# Mutating an antibody against a carboxymuconolactone decarboxylase family protein

Our target was a bacterial carboxymuconolactone decarboxylase family protein.

Target sequence: MPNHPRVDAERYAEGVAKYREIYGPDLPLAEHGSSDFFDLMMGHLFGEVWTGEALPVATRRLLVMGVLAAQHEFDTLGIQFSNALRTGELTTDQVREVVIQLIPYVGYPSSGSLFRVSETAIANHGAVK

Starting antibody Fv, numbered sequentially along each chain: VH: EVQLVQSGAEVKKPGSSVKVSCKASGGTFSYYYYSWVRQAPGQGLEWMGGILPIFGIINYAQKFQGRVTITADESTSTAYMELSSLRSEDTAVYYCARINFLSPGILIDSWGQGTLVTVSS VL: NFMLTQPHSVSESPGKTVTISCTRSSGSIGKFYVYWYQQRPGSAPTTVIYRDKNRPSGVPDRFSGSIDSSSNSASLTISGLKTEDEADYYCQSVDDSGTQYVFGGGTKLTVL

Here is the predicted structure of the unmutated complex.
């Protein structure tokens, strides 16, 4: 039995279920109780924030995409594009529209990275189908 | 075009340790799961553990818990597996494999060439 | 934990179809993805099916994967068998905690 985990097993399981909805069922997990960081991420971020009913998951993902673009976290943004395509939250045309919307807010010098990660996600999605 | 290049074969004595490296090219290193799998002569594949660096996730197979240590060095794009307290039954080919769990698109995966570790008196 | 059970060997003639089963001992086969690997003698494994039914680039469409929830099993089906398909095949999945990955025992495919 690990030491006293910060997040009880029920809340951890709720967070994991939401995490898998957002990022897919394939992802490896840390053992519950082995990492305070991962326990809090499951329990708080996914178990309490992402489970809120005032905004749907698709809207929350778009909000996160804007933050990632502004922070120049383009590889992480690519993960969001890939999962939005997987879930059907966005079509390929809509991913490209998100890119168009974001260009003036990240600036043209950074838009190459934005274009690269979005088109990579689209290409990978098309190859699966 | 994605390559995993592993360190060379090793001959070890019982009771010692071995550390196998796996250098990755292509893609952002921390976004992939680096899995370690061994295969004793004439036997099947046996999962030992793995690491997903972006979230700090390290998994160890229960059989190897306490003897295996898995690490990653992002600056050199290299994953490591260290197996301690070696026994003759640890003689095997050790593989690393890269799996893209974070992106559900095309699986960009590859296997390293394998590292033969021979444990003999 | 759980086991993935595969037949030790299967054989079939060129041009025919073979199915290799992978039965999960506990937990639901359909809850987590199944991966399939091909290993020719003296070589590292390669992925032939990922996430239950998807083929990596370069894997022929005569390779297919499926899930049968009623028998709690996954299957790899190879149609139009060629002599180059002669290899060992392994399935893989993860436990309910998401922390323990397991290979099946492996199946030797002989193409006669």

Every structure and every effect on binding here came from a computer's prediction and assessment of the interface, not from measurement.

## 1. VL N54V and G98N

The first mutant paired VL N54V with G98N and was predicted to bind better than the start. VL Asn98 kept glycine's backbone hydrogen bond with target Leu29, added bonds to Arg20 and the backbone of Pro25 and Leu27, and lay against Asp26 and Leu29. VL Val54 settled against target Val128, which asparagine had only grazed. Either could have helped, and we carried both forward.

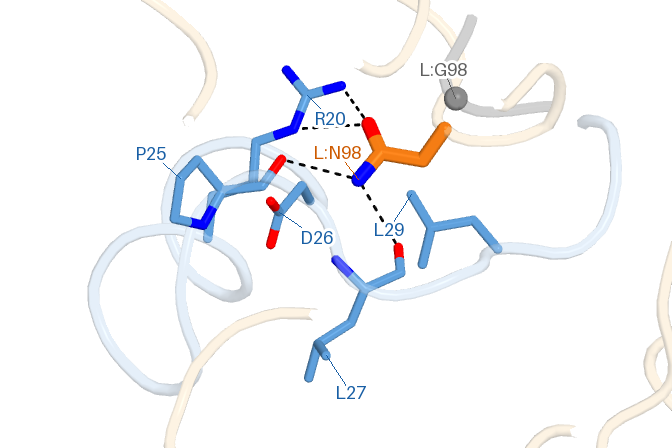
VL G98N beside target Arg20, Pro25, Leu27 and Leu29, with the old side chain gray, the new one orange and the target's residues blue. Throughout, dashed lines are the polar contacts of just the one model drawn; a bond that most other predictions lack is treated as absent in the text.

## 2. VL V94I

Next came VL V94I, which ranked lower than the best design so far. Valine had rested against target Asp26, whereas isoleucine only brushed Pro25, Asp26 and Leu27. VL Phe32 also lost contact with target Pro25, so perhaps the extra carbon fitted poorly in these particular surroundings.

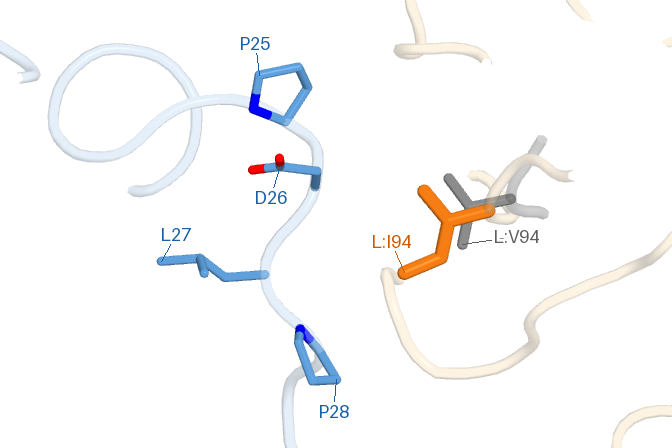
VL V94I beside target Pro25 through Pro28.

## 3. VH L102T

VH L102T was predicted to be harmless, ranking about level with the best design so far. Threonine gave up leucine's packing against target Gly78 but kept the hydrogen bond from its own backbone to target Ser82. That packing apparently mattered little. With no gain, leucine stayed.

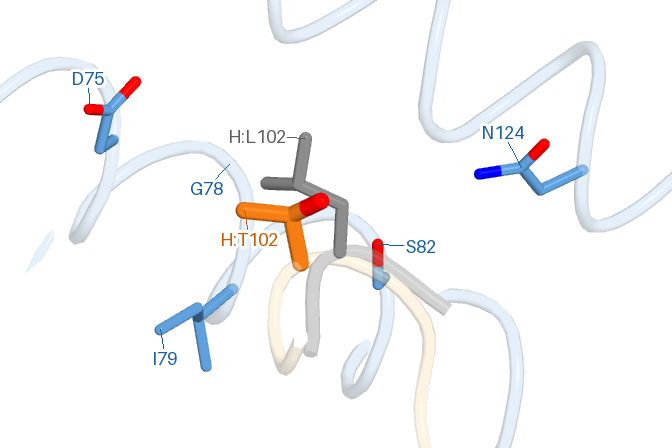
VH L102T with target Gly78, Ile79 and Ser82.

## 4. VL F32G, V54N and V94I

The calculation favored the combination of VL F32G, V54N and V94I. VL Gly32 surrendered most of phenylalanine's contact with target Arg20 and Pro25, while the restored VL Asn54 still met target Val128. This time VL Ile94 did pack against target Asp26, as did VH Leu107.

Notice that V94I had been disfavored alone. Removing the phenyl ring may have let the interface accommodate it, though the three effects could not be separated. This became the best design so far.

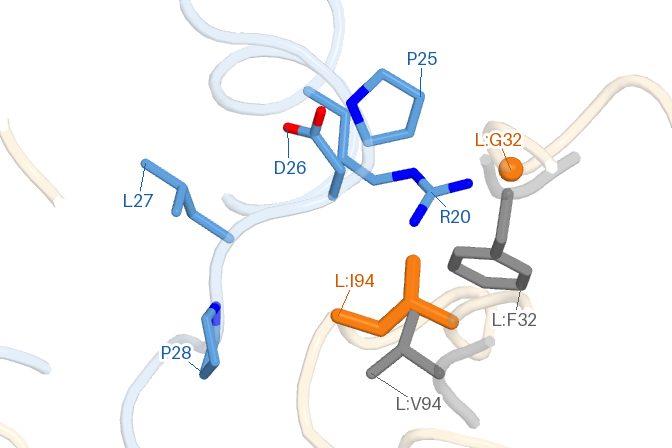
VL V94I and F32G with target Arg20, Pro25 and Asp26.

## 5. VL G32H

With VL G32H, the modelled interaction got weaker. Glycine had skimmed target Arg20 and Pro25, but histidine found no lasting partner. The backbone of VL Asp95 lost its hydrogen bond to target Arg20, and VL Tyr33 stopped packing against target Arg86. A ring here may have disturbed its neighbors.

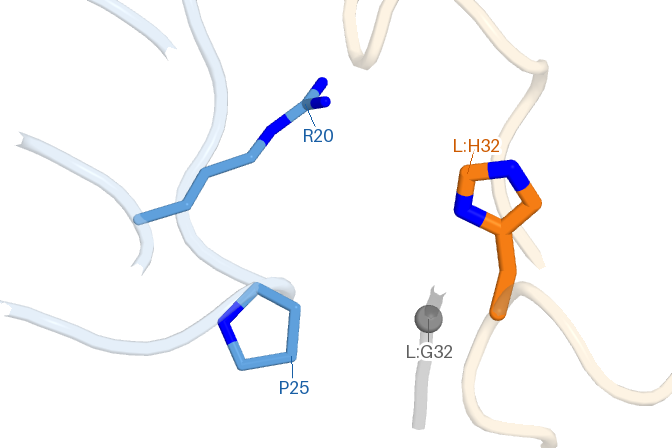
VL G32H near target Arg20 and Pro25.

## 6. VL Y33I

One position along, VL Y33I was predicted to be harmful. Tyrosine had lain against target Pro25, Asp26 and Arg86 and hydrogen-bonded to that arginine. Isoleucine kept only Pro25. Shorter and lacking a hydroxyl, it probably could not bridge the target's loop and helix.

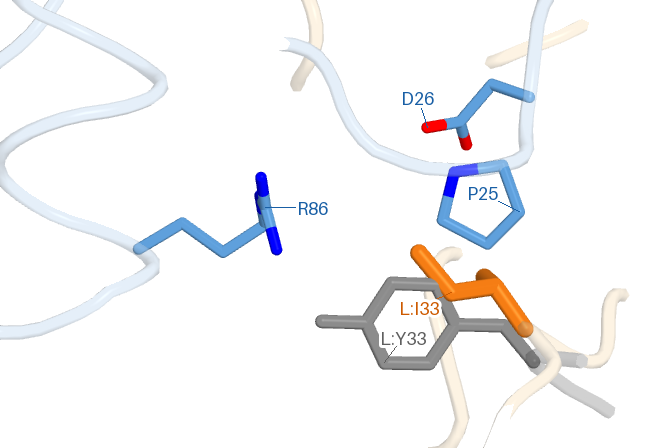
VL Y33I with target Pro25, Asp26 and Arg86.

## 7. VL K31Y and R51D

Together, VL K31Y and R51D ranked far lower. VL Tyr31 kept the backbone hydrogen bond to target Arg20 and even added packing and another bond there. But VL Arg51 had formed a salt bridge with target Asp26, and aspartate put two negative charges side by side. That reversal seemed the likelier cause, although it was never tested alone.

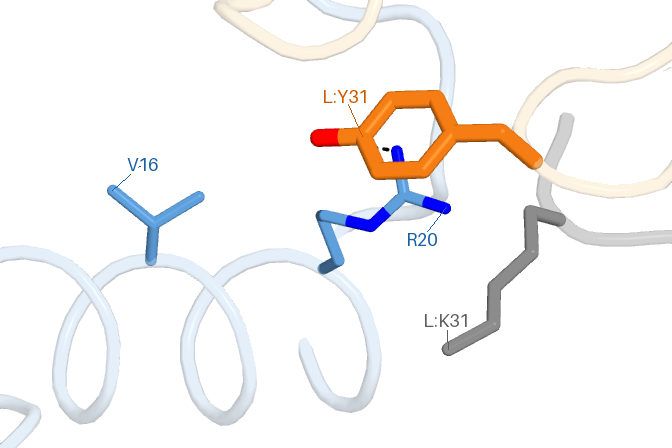
VL K31Y near target Val16 and Arg20.

## 8. VH Y33H with VL N98S and Y101P

The mutant carrying VH Y33H, VL N98S and VL Y101P was predicted to bind far worse. It could not be placed reliably on the target, so we had only the old contacts to consider. Both tyrosines had pressed against target Pro28, and VL Asn98 had bonded to the same loop's backbone. Aromatic rings suit proline, and replacing both while shortening residue 98 plausibly loosened the hold on that loop.

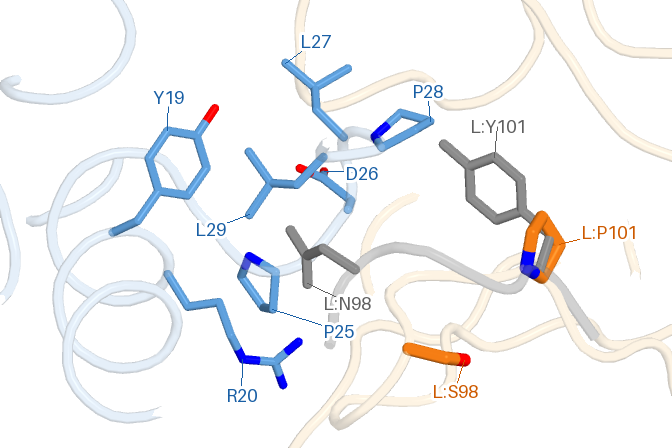
VL N98S and Y101P, laid onto the earlier design's pose, with target Arg20 and Pro25 through Leu29.

## 9. VH G105I

VH G105I was predicted to be helpful. Glycine had made no consistent contact, while isoleucine reached target Asn124. Next door, VH Ile106 gained packing against target Asp26 and Leu27, and VL Arg51 bonded to the backbone of target Tyr23. VH residues 102 to 104 each lost a contact, suggesting that CDR-H3 had resettled. We continued with this as the best design so far.

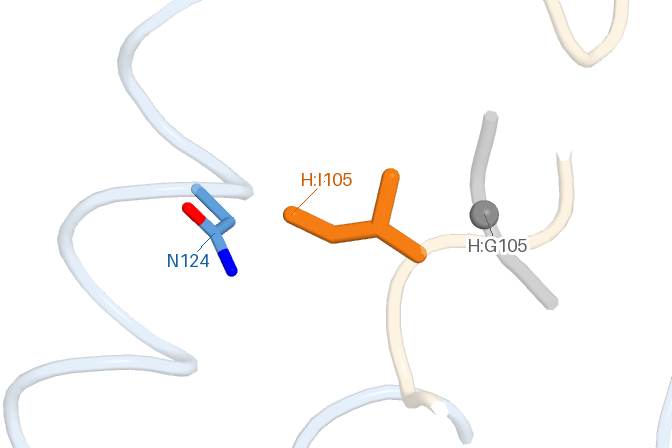
VH G105I beside target Asn124, with the old binder laid onto the new pose.

## 10. VH I105G with VL N54D and D96E

Combining VH I105G with VL N54D and D96E weakened the modelled interaction. The return to glycine removed the contact with target Asn124, while VL Asp54 still touched target Val128. VL Asp96 had held target Arg20 through a salt bridge and a backbone hydrogen bond, yet glutamate scarcely met it. Keeping the charge had not kept the geometry.

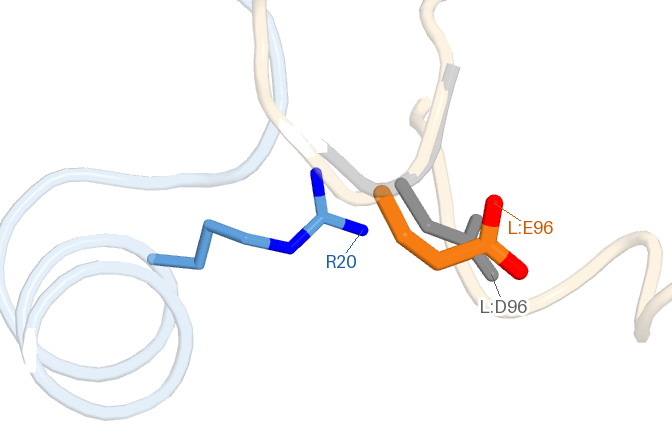
VL D96E beside target Arg20.

## 11. VH Y33V with VL N54M and D96Y

The calculation strongly disfavored VH Y33V with VL N54M and D96Y, and gave no dependable arrangement of the complex. The old residues had contacted target Pro28, Val128 and Arg20, respectively. Losing both a ring beside the proline and a charge beside the arginine could have explained it.

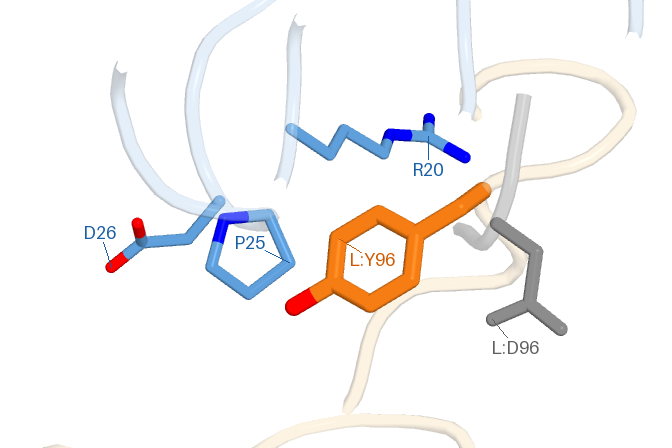
VL D96Y with target Arg20, Pro25 and Asp26.

## 12. VH F101Y with VL Y33K and T99R

VH F101Y, VL Y33K and VL T99R together ranked far below the best design so far, and their new contacts were too uncertain to read. Previously, VH Phe101 had touched target Leu27, while VL Tyr33 and Thr99 had hydrogen-bonded to target Arg86 and Glu31, respectively. Lysine might have been repelled by that arginine, but no single mutation could be blamed.

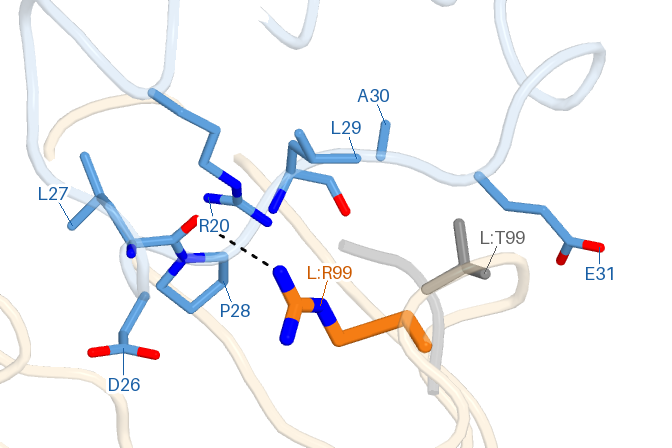
VL T99R with target Leu29, Ala30 and Glu31.

## 13. VH I105T with VL K53M and N98V

Predicted binding became much worse with VH I105T, VL K53M and VL N98V. VH Thr105 lost contact with target Asn124, and VL residue 53 had no regular partner before or after. VL Val98 merely grazed target Arg20, whereas asparagine had bonded to Arg20, Leu27 and Leu29. Valine's side chain cannot form hydrogen bonds, which probably contributed.

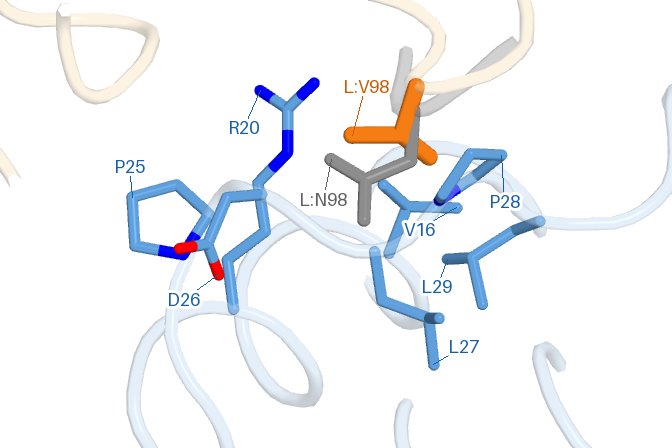
VL N98V with target Arg20, Leu27 and Leu29.

## 14. VH Y33F and I57W with VL G32V

The trio of VH Y33F, VH I57W and VL G32V was predicted to be harmful. VH Phe33 stayed against target Pro28, and VH Trp57 added that proline to its contacts with target Leu29, Ala30 and Phe38. VL Val32, like glycine, made only glancing contact. These contacts did not explain the drop, though elsewhere VL Tyr33 lost its backbone bond with target Pro25 and VH Ile106 left target Asp26.

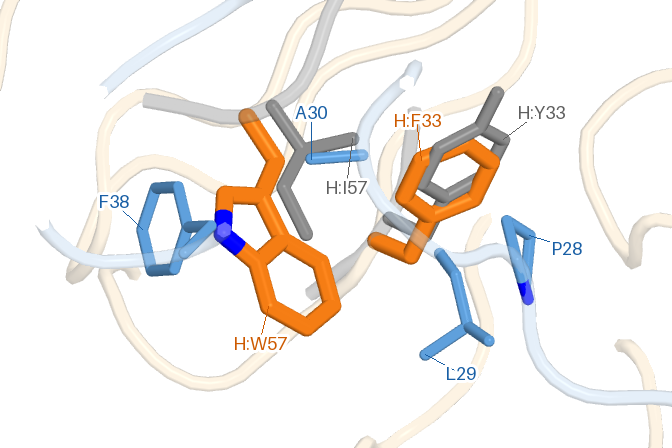
VH I57W and Y33F with target Pro28, Leu29, Ala30 and Phe38.

## 15. VH F101W with VL I94D

When VH F101W accompanied VL I94D, the modelled interaction got much weaker. Tryptophan met target Leu27 as phenylalanine had. VL residue 94 stayed against target Asp26 but was now acidic itself, suggesting repulsion. VL Tyr33 also lost its hydrogen bonds to target Pro25 and Arg86, and either mutation might have caused that.

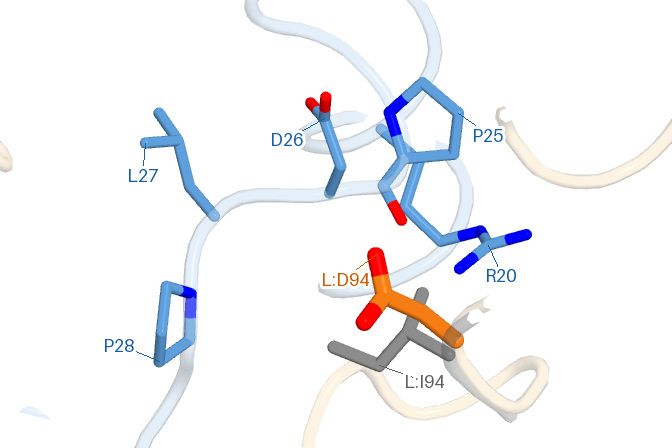
VL I94D with target Arg20 and Pro25 through Pro28.

## 16. VH N59S and S103M with VL K53N

VH N59S and S103M, joined by VL K53N, ranked lower. VH Ser59 preserved the bond to the backbone of target Leu29, VH Met103 just reached target Thr120 where serine had lacked a stable contact, and VL residue 53 remained unengaged. The cost may have been indirect, since VL Asp96 lost both its salt bridge and its backbone bond to target Arg20.

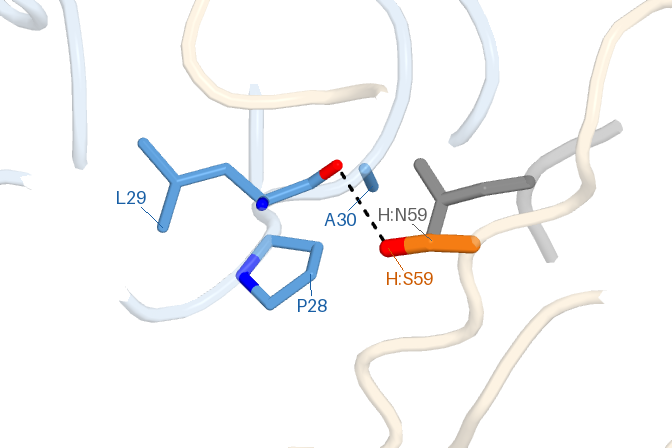
VH N59S beside target Pro28, Leu29 and Ala30.

## What this target wanted from a binder

The best design overall was mutant 9, which ranked far higher than the start and carried VH G105I with VL F32G, V94I and G98N.

Its sequence: VH: EVQLVQSGAEVKKPGSSVKVSCKASGGTFSYYYYSWVRQAPGQGLEWMGGILPIFGIINYAQKFQGRVTITADESTSTAYMELSSLRSEDTAVYYCARINFLSPIILIDSWGQGTLVTVSS VL: NFMLTQPHSVSESPGKTVTISCTRSSGSIGKGYVYWYQQRPGSAPTTVIYRDKNRPSGVPDRFSGSIDSSSNSASLTISGLKTEDEADYYCQSIDDSNTQYVFGGGTKLTVL

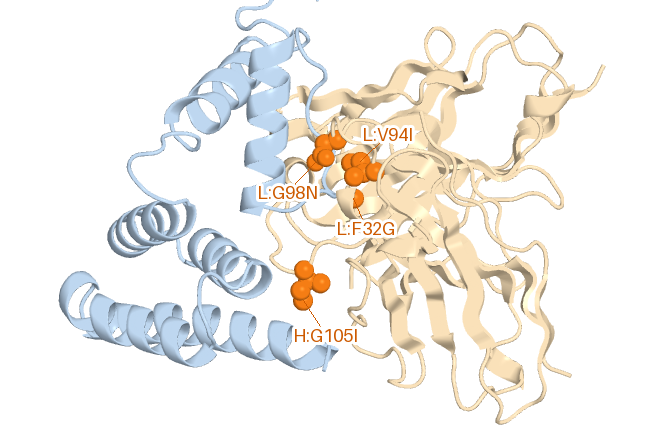
The whole final complex, with the target pale blue, the binder pale orange and side chains that differ from the start as orange spheres.

So what did the predictions favor? Above all, they favored a close fit around target Arg20 and the loop from Pro25 to Glu31. An asparagine at VL 98 bonded to that loop's backbone and, along with an aspartate at VL 96, held target Arg20. VL Arg51 and Tyr35 offered target Asp26 a positive charge and a hydrogen bond. Tyrosines at VH 33 and VL 101 covered target Pro28, and another at VL 33 spanned the gap to target Arg86. Around this core, the calculation preferred a hydrophobic isoleucine at VH 105, reaching target Asn124, and a glycine at VL 32.

The predictions argued against acids at VL 51 or 94 facing target Asp26, added bulk at VL 32, and replacing those three tyrosines or VL Asp96 and Asn98. Single mutants supported the preferences at VL 32, VL 33 and VH 105. The rest came from combined mutations or modelled contacts alone, and so remained less certain.